The target was the Holliday junction resolvase RecU from Enterococcus.

Target sequence: MNQFYRAKGFGVVEKIPNGTKTIRQGGRQIIVRDSKTGCDFIGHLDGKPIAFDCKLTANKTNFPFGSGKVVTVKPHQKEFLKAFKETGGQSFLLIALENGRRSFLVDIDEYLISEKQLLADGRKSFPLVWLEAFEVDQVNGIVDYRKNIIEYMN

Starting binder sequence: MSEEKEKEFEELKKKTKKKIRKFLKIGYFIPAESAAKRLLRRFKVANASKEDFEKTYKELKKELEELLEEGKKEYEERKKKKKQ

A model of the two together, with the target as the first chain:
């Protein structure tokens, strides 16, 4: 099912739909993801192309990197967001802690550099104190990521 | 009204510089830089139409760049001592 969202004001953002298919495993039907997408949302804001991927966790104090097959930000997502930015866009991760009660907008390059540095320091996650520099304001429970994206355009 | 806004910004600046020093002390350079950029953006939004904007913006930018450079240098020196 396709879904899209419109940002009010000077831009539009649309959710990229996920593909699915049904397979049989162990004598039952299960639904699995049929295709890979590079990001969750694509559009423009103030005339600048933007793309971002949303990552949600119930965790209160950290955003885990994951490892192996359960890495939180997949290689194809990193690759797409990097390429989108390198070709003139702006690319982000929108990280949500506490099931969306707090949200953080991080540029793809800042994410990748910092993931590498934190891993080298022996960490398995972005701690909340690190993420707090990137926190997105909420207005009446609505995440106002526009302000943070505009800050990156300068 | 302008005087009250200047006092609010100076409080924000002081608070932000304290956060920047905290980030730099623990080696979180990217969050420190992000905090500085956000402060500069807020200064620009509030002051871009003022006659002395270019001068005062450049002064604030230089102040924050020096704070970042000094803190990074101190962190790297402490890191070298720990390796001994």
């Amino acid at each position: 099912m396709n879904q899209f969202y419109r940002a009010k004001g000077f831009g539009v953002v649309e959710k990229i739909p996920n593909g699915t298919k049904t397979i049989r495993q162990g004598g039952r039907q299960i639904i699995v993801r049929d295709s890979k997408t590079g990001c969750d949302f694509i559009g423009h804001l103030d005339g600048k192309p933007i793309a971002f991927d949303c990552k949600l966790t119930a965790n209160k104090t950290n955003f885990p990197f994951g490892s192996g097959k359960v890495v939180t930000v997949k290689p194809h997502q990193k690759e797409f967001l990097k390429a989108f930015k390198e070709t003139g866009g702006q690319s982000f991760l929108l990280i949500a802690l506490e099931n969306g009660r707090r949200s953080f907008l991080v540029d793809i390059d800042e994410y990748l550099i910092s993931e590498k540095q934190l891993l080298a320091d022996g960490r398995k996650s972005f701690p909340l104190v690190w993420l707090e520099a990137f926190e997105v304001d909420q207005v009446n429970g609505i995440v106002d990521y526009r302000k943070n994206i505009i800050e990156y355009m300068n | 009204m302008s005087e009250e806004k200047e006092k609010e910004f100076e409080e924000l600046k002081k608070k932000t510089k304290k956060k920047i020093r905290k980030f730099l002390k623990i080696g979180y350079f990217i969050p420190a830089e992000s905090a500085a950029k956000r402060l500069l953006r807020r200064f620009k939004v509030a002051n871009a139409s003022k006659e002395d904007f270019e001068k005062t913006y450049k002064e604030l930018k230089k102040e924050l760049e020096e704070l970042l450079e000094e803190g990074k240098k101190e962190y790297e020196e402490r890191k070298k001592k720990k390796k001994q």

Nothing was measured in the lab, so every structure and outcome here is a computed prediction.

## Round 1: Ser34Arg

Ser34, on the binder's second helix, lay against target Phe134. Judged against the starting design, Ser34Arg conferred improved predicted binding, and it became the reference. Arginine kept that contact and reached further across the target, touching Tyr152, hydrogen-bonding to the Asn148 backbone and forming a salt bridge with Glu151. Its length and positive charge probably suited this partly aromatic, partly acidic surface.

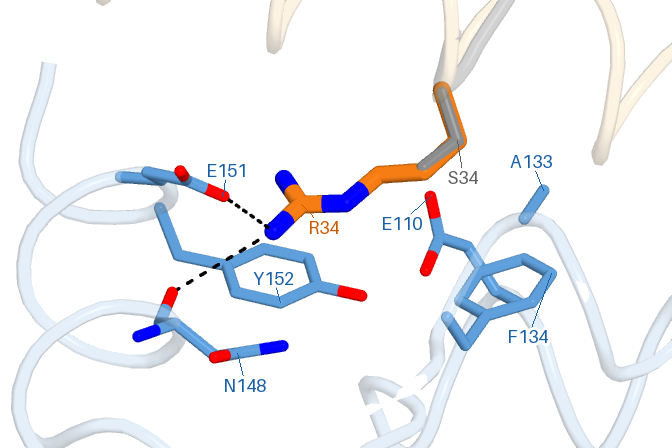
Ser34Arg near target Phe134, Glu151 and Tyr152, with the old side chain gray, the new one orange and target residues blue. Only one of the repeated predictions is pictured each time, with dashes for its possible hydrogen bonds; only those that persist from model to model count as bonds in the text.

## Round 2: Pro31Arg

Binder Pro31, early in the second helix, rested on target Trp130 and Phe134. Pro31Arg tended to worsen predicted binding sharply and was dropped. The binder could no longer be placed reliably. A long, charged side chain may have fitted badly where the compact proline ring had met two aromatics.

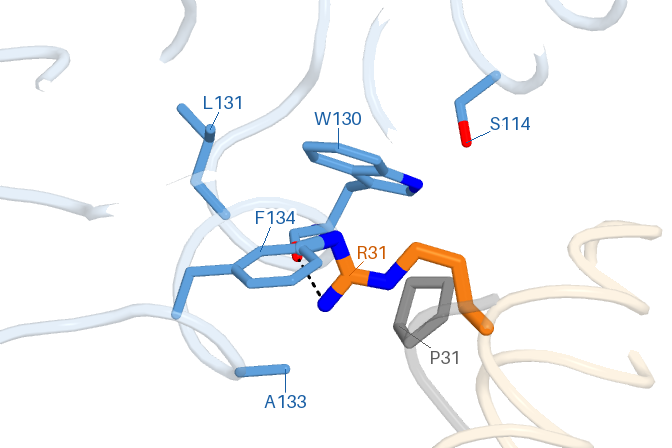
Pro31Arg beside target Trp130 and Phe134.

## Round 3: Arg38His

Arg38, on the binder's second helix, formed a salt bridge with target Glu151 and a hydrogen bond to the Glu135 backbone. With Arg38His, modelled binding appeared essentially unaffected, so the reference stood. Histidine hydrogen-bonded to Glu151, while binder Arg34 gained a salt bridge with target Glu110. Together these may have offset the lost interactions.

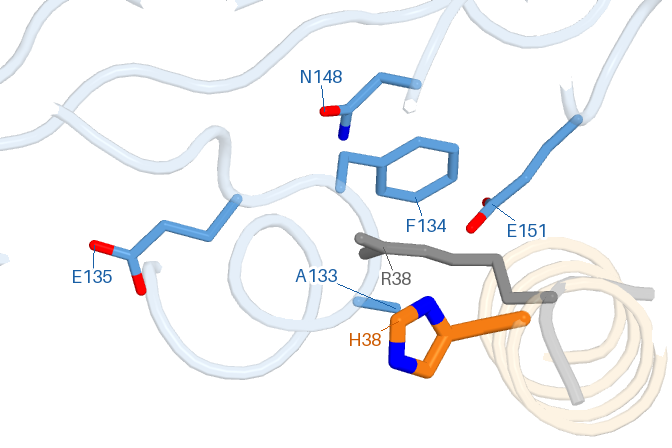
Arg38His near target Glu135 and Glu151.

## Round 4: Tyr28Val

Tyr28, in the loop between the binder's helices, contacted target Pro127, Val129 and Trp130. The Tyr28Val variant showed about the same predicted binding and was not kept. Valine retained only Trp130, and some neighboring packing was lost, but the binder backbone at Ile26 and Gly27 gained hydrogen bonds to target Arg123 and Gln117. That rearrangement may have compensated.

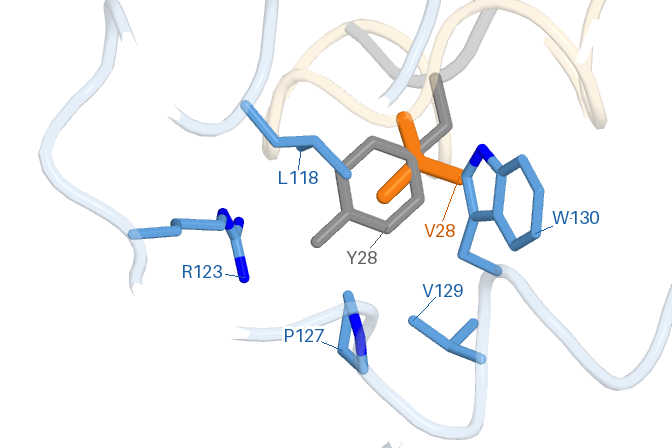
Tyr28Val near target Pro127, Val129 and Trp130.

## Round 5: Arg34Leu/Arg38His

Both binder arginines formed salt bridges with target Glu151, and Arg34 also touched target Phe134 and Tyr152. Modelled with the target, Arg34Leu/Arg38His was seemingly a far weaker binder and was discarded. No dependable binding arrangement emerged. Since Arg38His alone had been tolerated, the cause was probably the change at 34, or the loss of both charges together.

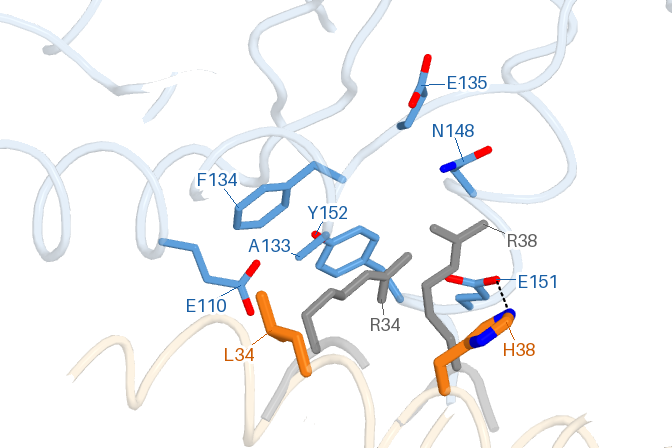
Arg34Leu/Arg38His near target Phe134, Glu151 and Tyr152.

## Round 6: Arg38Glu

This change reversed the charge of binder Arg38, which paired with target Glu151. Relative to the reference, Arg38Glu made a much poorer predicted binder and was set aside. The new carboxylate sat close to Glu151, and binder Phe23 and Pro31 lost contact with target Ala133 and Phe134, respectively. Repulsion was the likely cause, as histidine had been tolerated here.

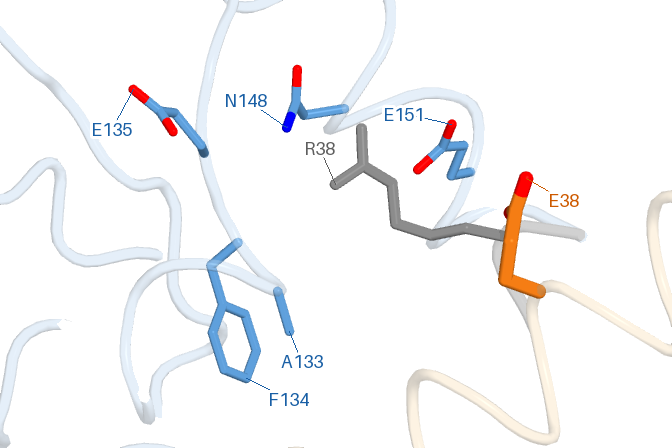
Arg38Glu near target Glu135 and Glu151.

## Round 7: Phe23Gln/Arg34Ser

Phe23, on the binder's first helix, touched target Val129 and Ala133, while Arg34 reached from target Phe134 to Glu151. Against the reference, Phe23Gln/Arg34Ser conferred diminished predicted binding and was not adopted. Gln23 traded packing for a hydrogen bond to the Val129 backbone. Ser34 kept Phe134 and hydrogen-bonded to target Glu110, but lost the salt bridge. Undoing round 1 could have explained the decline, leaving glutamine's share uncertain.

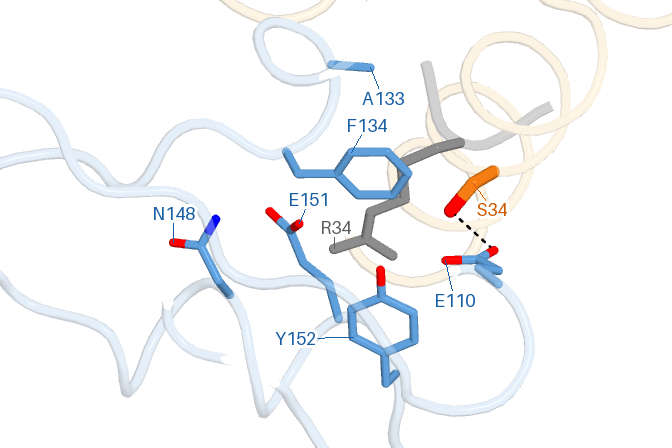
Arg34Ser, one of the two changes, near target Glu110, Phe134 and Glu151.

## Round 8: Tyr28Phe

Tyr28Phe removed the hydroxyl from the binder ring lying against target Pro127, Val129 and Trp130. It tended to leave predicted binding alone, and tyrosine stayed. Phenylalanine preserved those contacts and added target Leu118, suggesting that the hydroxyl contributed little.

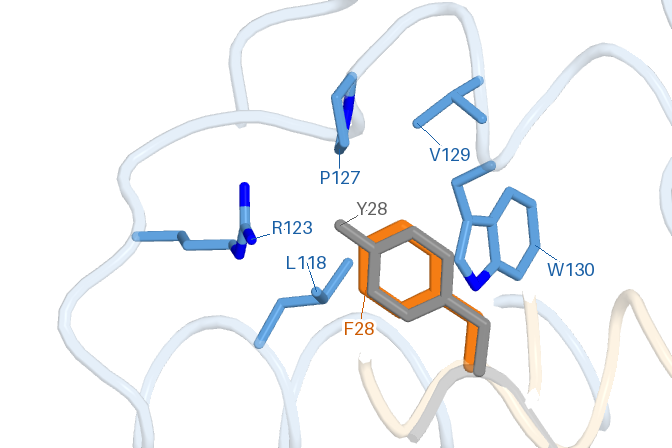
Tyr28Phe among target Leu118, Pro127, Val129 and Trp130.

## Round 9: Arg34Leu

Binder Arg34 contacted target Phe134, Asn148, Glu151 and Tyr152. With Arg34Leu alone, modelled binding appeared diminished, and arginine was retained. Leucine touched target Ala133 and Phe134 but made none of the polar interactions, so hydrophobic contact alone seemed insufficient. The decline was smaller than in round 5, hinting that Arg38 mattered more once Arg34 was gone.

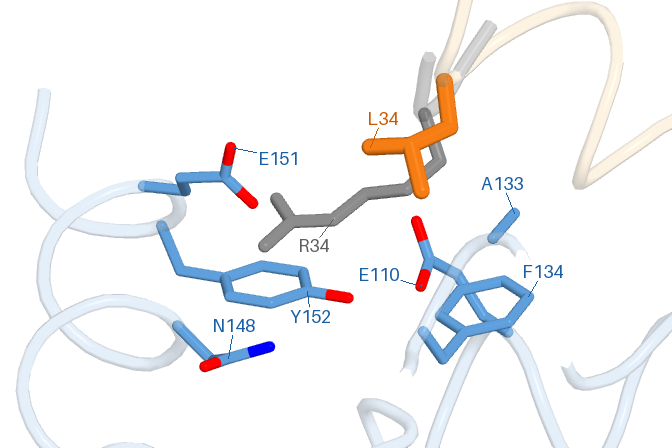
Arg34Leu near target Phe134, Glu151 and Tyr152.

## Round 10: Tyr28Gly/Pro31Gly

Binder Tyr28 and Pro31 together covered target Pro127, Val129, Trp130 and Phe134. The Tyr28Gly/Pro31Gly variant showed far poorer predicted binding and went no further. Its position on the target was left unresolved. The glycines removed hydrophobic surface and may have loosened the backbone, though their effects could not be separated.

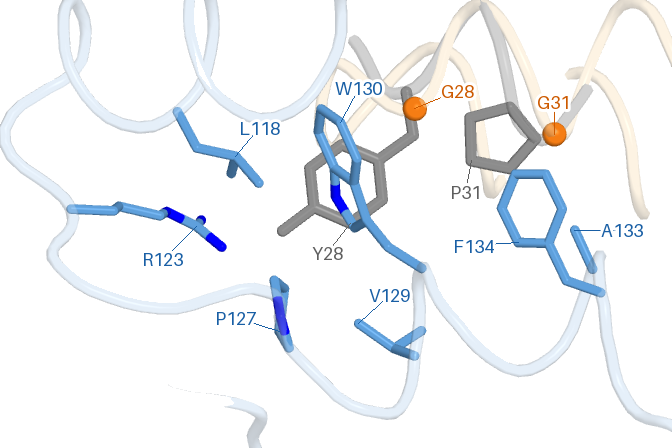
Tyr28Gly/Pro31Gly near target Pro127, Trp130 and Phe134.

## Round 11: Ile30Met/Arg38Phe

On the binder's second helix, Ile30 met target Glu110 and Ile113, and Arg38 paired with target Glu151. In the modelled complex, Ile30Met/Arg38Phe was seemingly a weaker binder, so the reference held. Met30 added target Trp130, and Phe38 lay against target Glu151 and Tyr152. Binder Arg34 switched its salt bridge to Glu110. Leaving Glu151 without a polar partner at either 34 or 38 may have hurt, but neither change was tested alone.

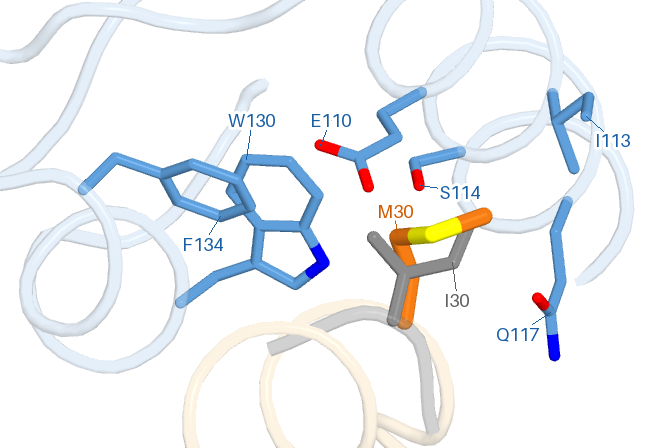
Ile30Met, one of the two changes, near target Glu110, Ile113 and Trp130.

## Round 12: Lys22Arg/Ala35Trp

Neither Lys22, on the binder's first helix, nor Ala35, on its second, had lasting contact with the target. Relative to the reference, Lys22Arg/Ala35Trp made a better predicted binder, and both changes were carried forward. Arg22 still made no consistent contact, whereas Trp35 lay across target Glu132 and Ala133. Nearby contacts also shifted, with binder Phe23 leaving Ala133 for target Trp130. The added tryptophan surface was a plausible explanation, although no variant isolated it.

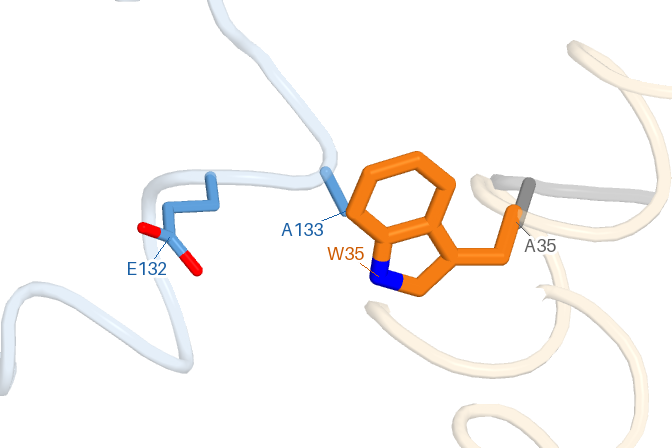
Ala35Trp, one of the two changes, beside target Glu132 and Ala133.

## Round 13: Pro31Leu/Arg41Val

Binder Pro31 now touched target Trp130, and Arg41, further along the same helix, formed a salt bridge with target Glu151. Judged against the new reference, Pro31Leu/Arg41Val conferred greatly diminished predicted binding and was dropped. Both replacements still touched those partners, but the salt bridge vanished and binder Phe23 lost target Val129 and Trp130. Leucine's bulk, the missing charge or both could have been responsible.

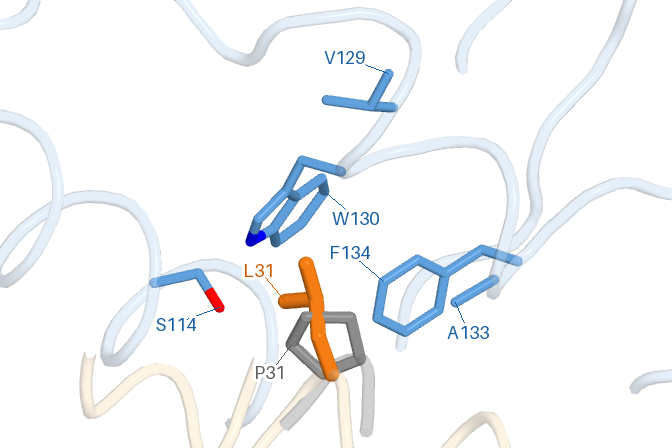
Pro31Leu, one of the two changes, near target Trp130 and Phe134.

## Round 14: Tyr28Gln/Lys37Arg

Binder Tyr28 now contacted target Gln117 and Leu118 and hydrogen-bonded to target Asp121 and Arg123. Lys37, on the binder's second helix, only grazed target Glu151. Tyr28Gln/Lys37Arg tended to leave predicted binding much as it was, and was not kept. Gln28 brushed target Leu118 and Trp130, and Arg37 remained peripheral. As in round 4, the tyrosine's contacts seemed dispensable.

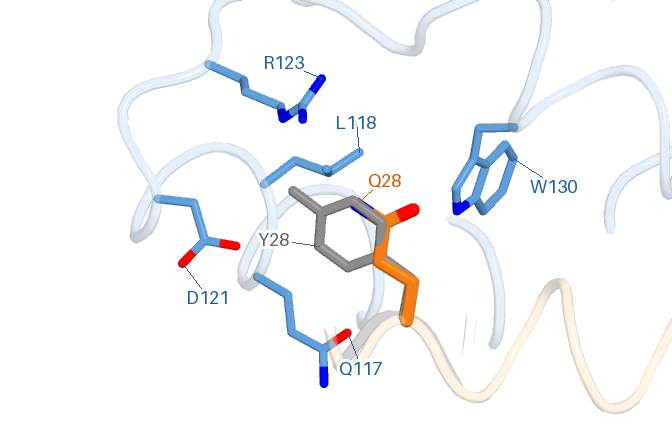
Tyr28Gln, one of the two changes, near target Leu118, Asp121 and Arg123.

## Round 15: Phe23Met

Binder Phe23 sat against target Val129 and Trp130. With Phe23Met, modelled binding appeared enhanced, and this became the reference. Methionine touched only Val129, but binder Tyr28 and Pro31 regained target Pro127 and Phe134, respectively, while some other contacts lapsed. A flexible hydrophobic side chain may have let its neighbors settle better, though the contacts did not clearly explain the gain.

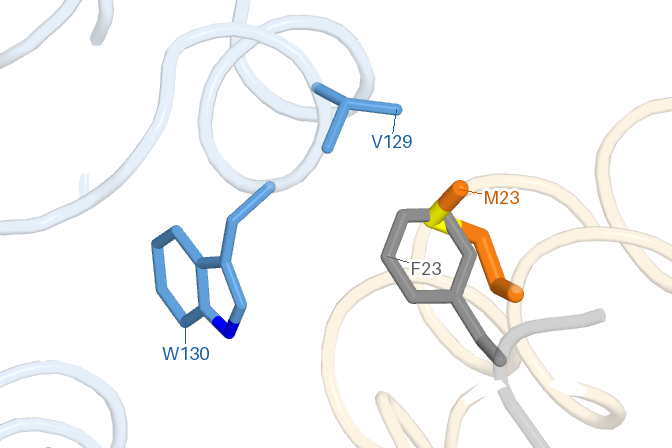
Phe23Met beside target Val129 and Trp130.

## Round 16: Pro31Val/Arg34Tyr

Binder Pro31 rested on target Trp130 and Phe134. Arg34 now formed a salt bridge with target Glu110, hydrogen-bonded to Tyr152 and touched Ala133 and Phe134. The Pro31Val/Arg34Tyr variant showed much poorer predicted binding and was discarded. Both replacements kept their packing partners, but the polar interactions at 34 disappeared, and binder Met23, Tyr28 and Trp35 each lost contact with part of the target. Losing either the charge or proline's rigidity could have contributed.

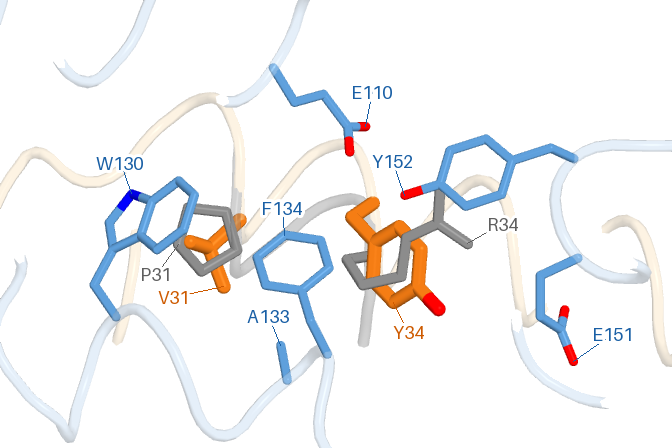
Arg34Tyr and Pro31Val near target Glu110, Trp130, Phe134 and Tyr152.

## Round 17: Tyr28Leu/Arg34Leu

Binder Tyr28 contacted target Leu118, Pro127, Trp130 and Arg123, while Arg34 linked target Glu110 and Tyr152. Modelled with the target, Tyr28Leu/Arg34Leu was seemingly a far weaker binder, and the reference stood. The binder docked differently, with Leu28 against target Ser114, Gln117, Leu118 and Trp130, and Leu34 only skimming target Ile113. Round 9 pointed to the missing arginine, though Leu28 may have deepened the loss.

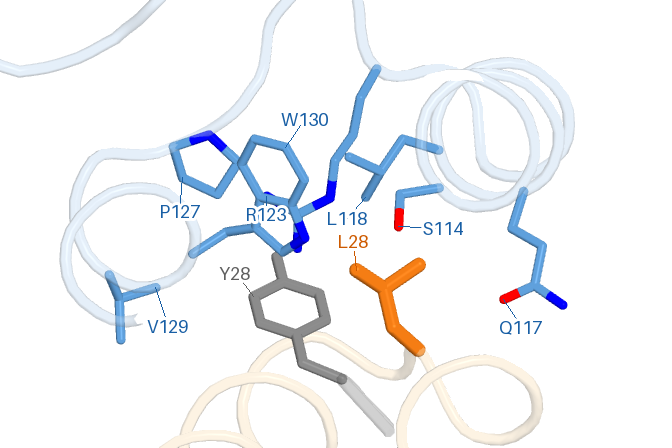
Tyr28Leu, one of the two changes, near target Gln117, Leu118 and Trp130.

## The final design

The best design came from round 15 and carried Lys22Arg/Phe23Met/Ser34Arg/Ala35Trp. Its interface was modelled with confidence, and its predicted binding was far better than the starting design's.

Final binder sequence: MSEEKEKEFEELKKKTKKKIRRMLKIGYFIPAERWAKRLLRRFKVANASKEDFEKTYKELKKELEELLEEGKKEYEERKKKKKQ

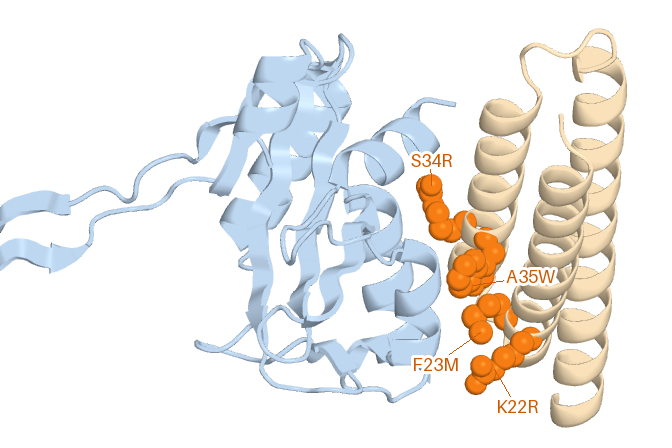
The final complex, with the target pale blue, the binder pale orange and the side chains that differ from the start as orange spheres.

## What the predictions favored

The predictions favored covering the target's hydrophobic surface at Val129, Trp130, Ala133 and Phe134 while pairing positive charges with nearby Glu110 and Glu151. Binder position 34 did best with arginine, which could both pack and reach either glutamate. Position 31 favored compact, rigid proline: every variant replacing it fared far worse, although only arginine was tested alone.

Binder position 23 preferred flexible methionine to phenylalanine against target Val129. Tryptophan at 35 covered target Glu132 and Ala133, though its apparent benefit came together with Arg22. Ile30 and Arg41 supplied further contacts, but their individual importance remained untested. Position 28 was permissive, accepting valine, phenylalanine and, alongside Arg37, glutamine. Position 38 accepted arginine or histidine while Arg34 was present.

The predictions argued against an acidic residue facing target Glu151, against replacing binder Pro31, and against giving up Arg34, especially together with Arg38.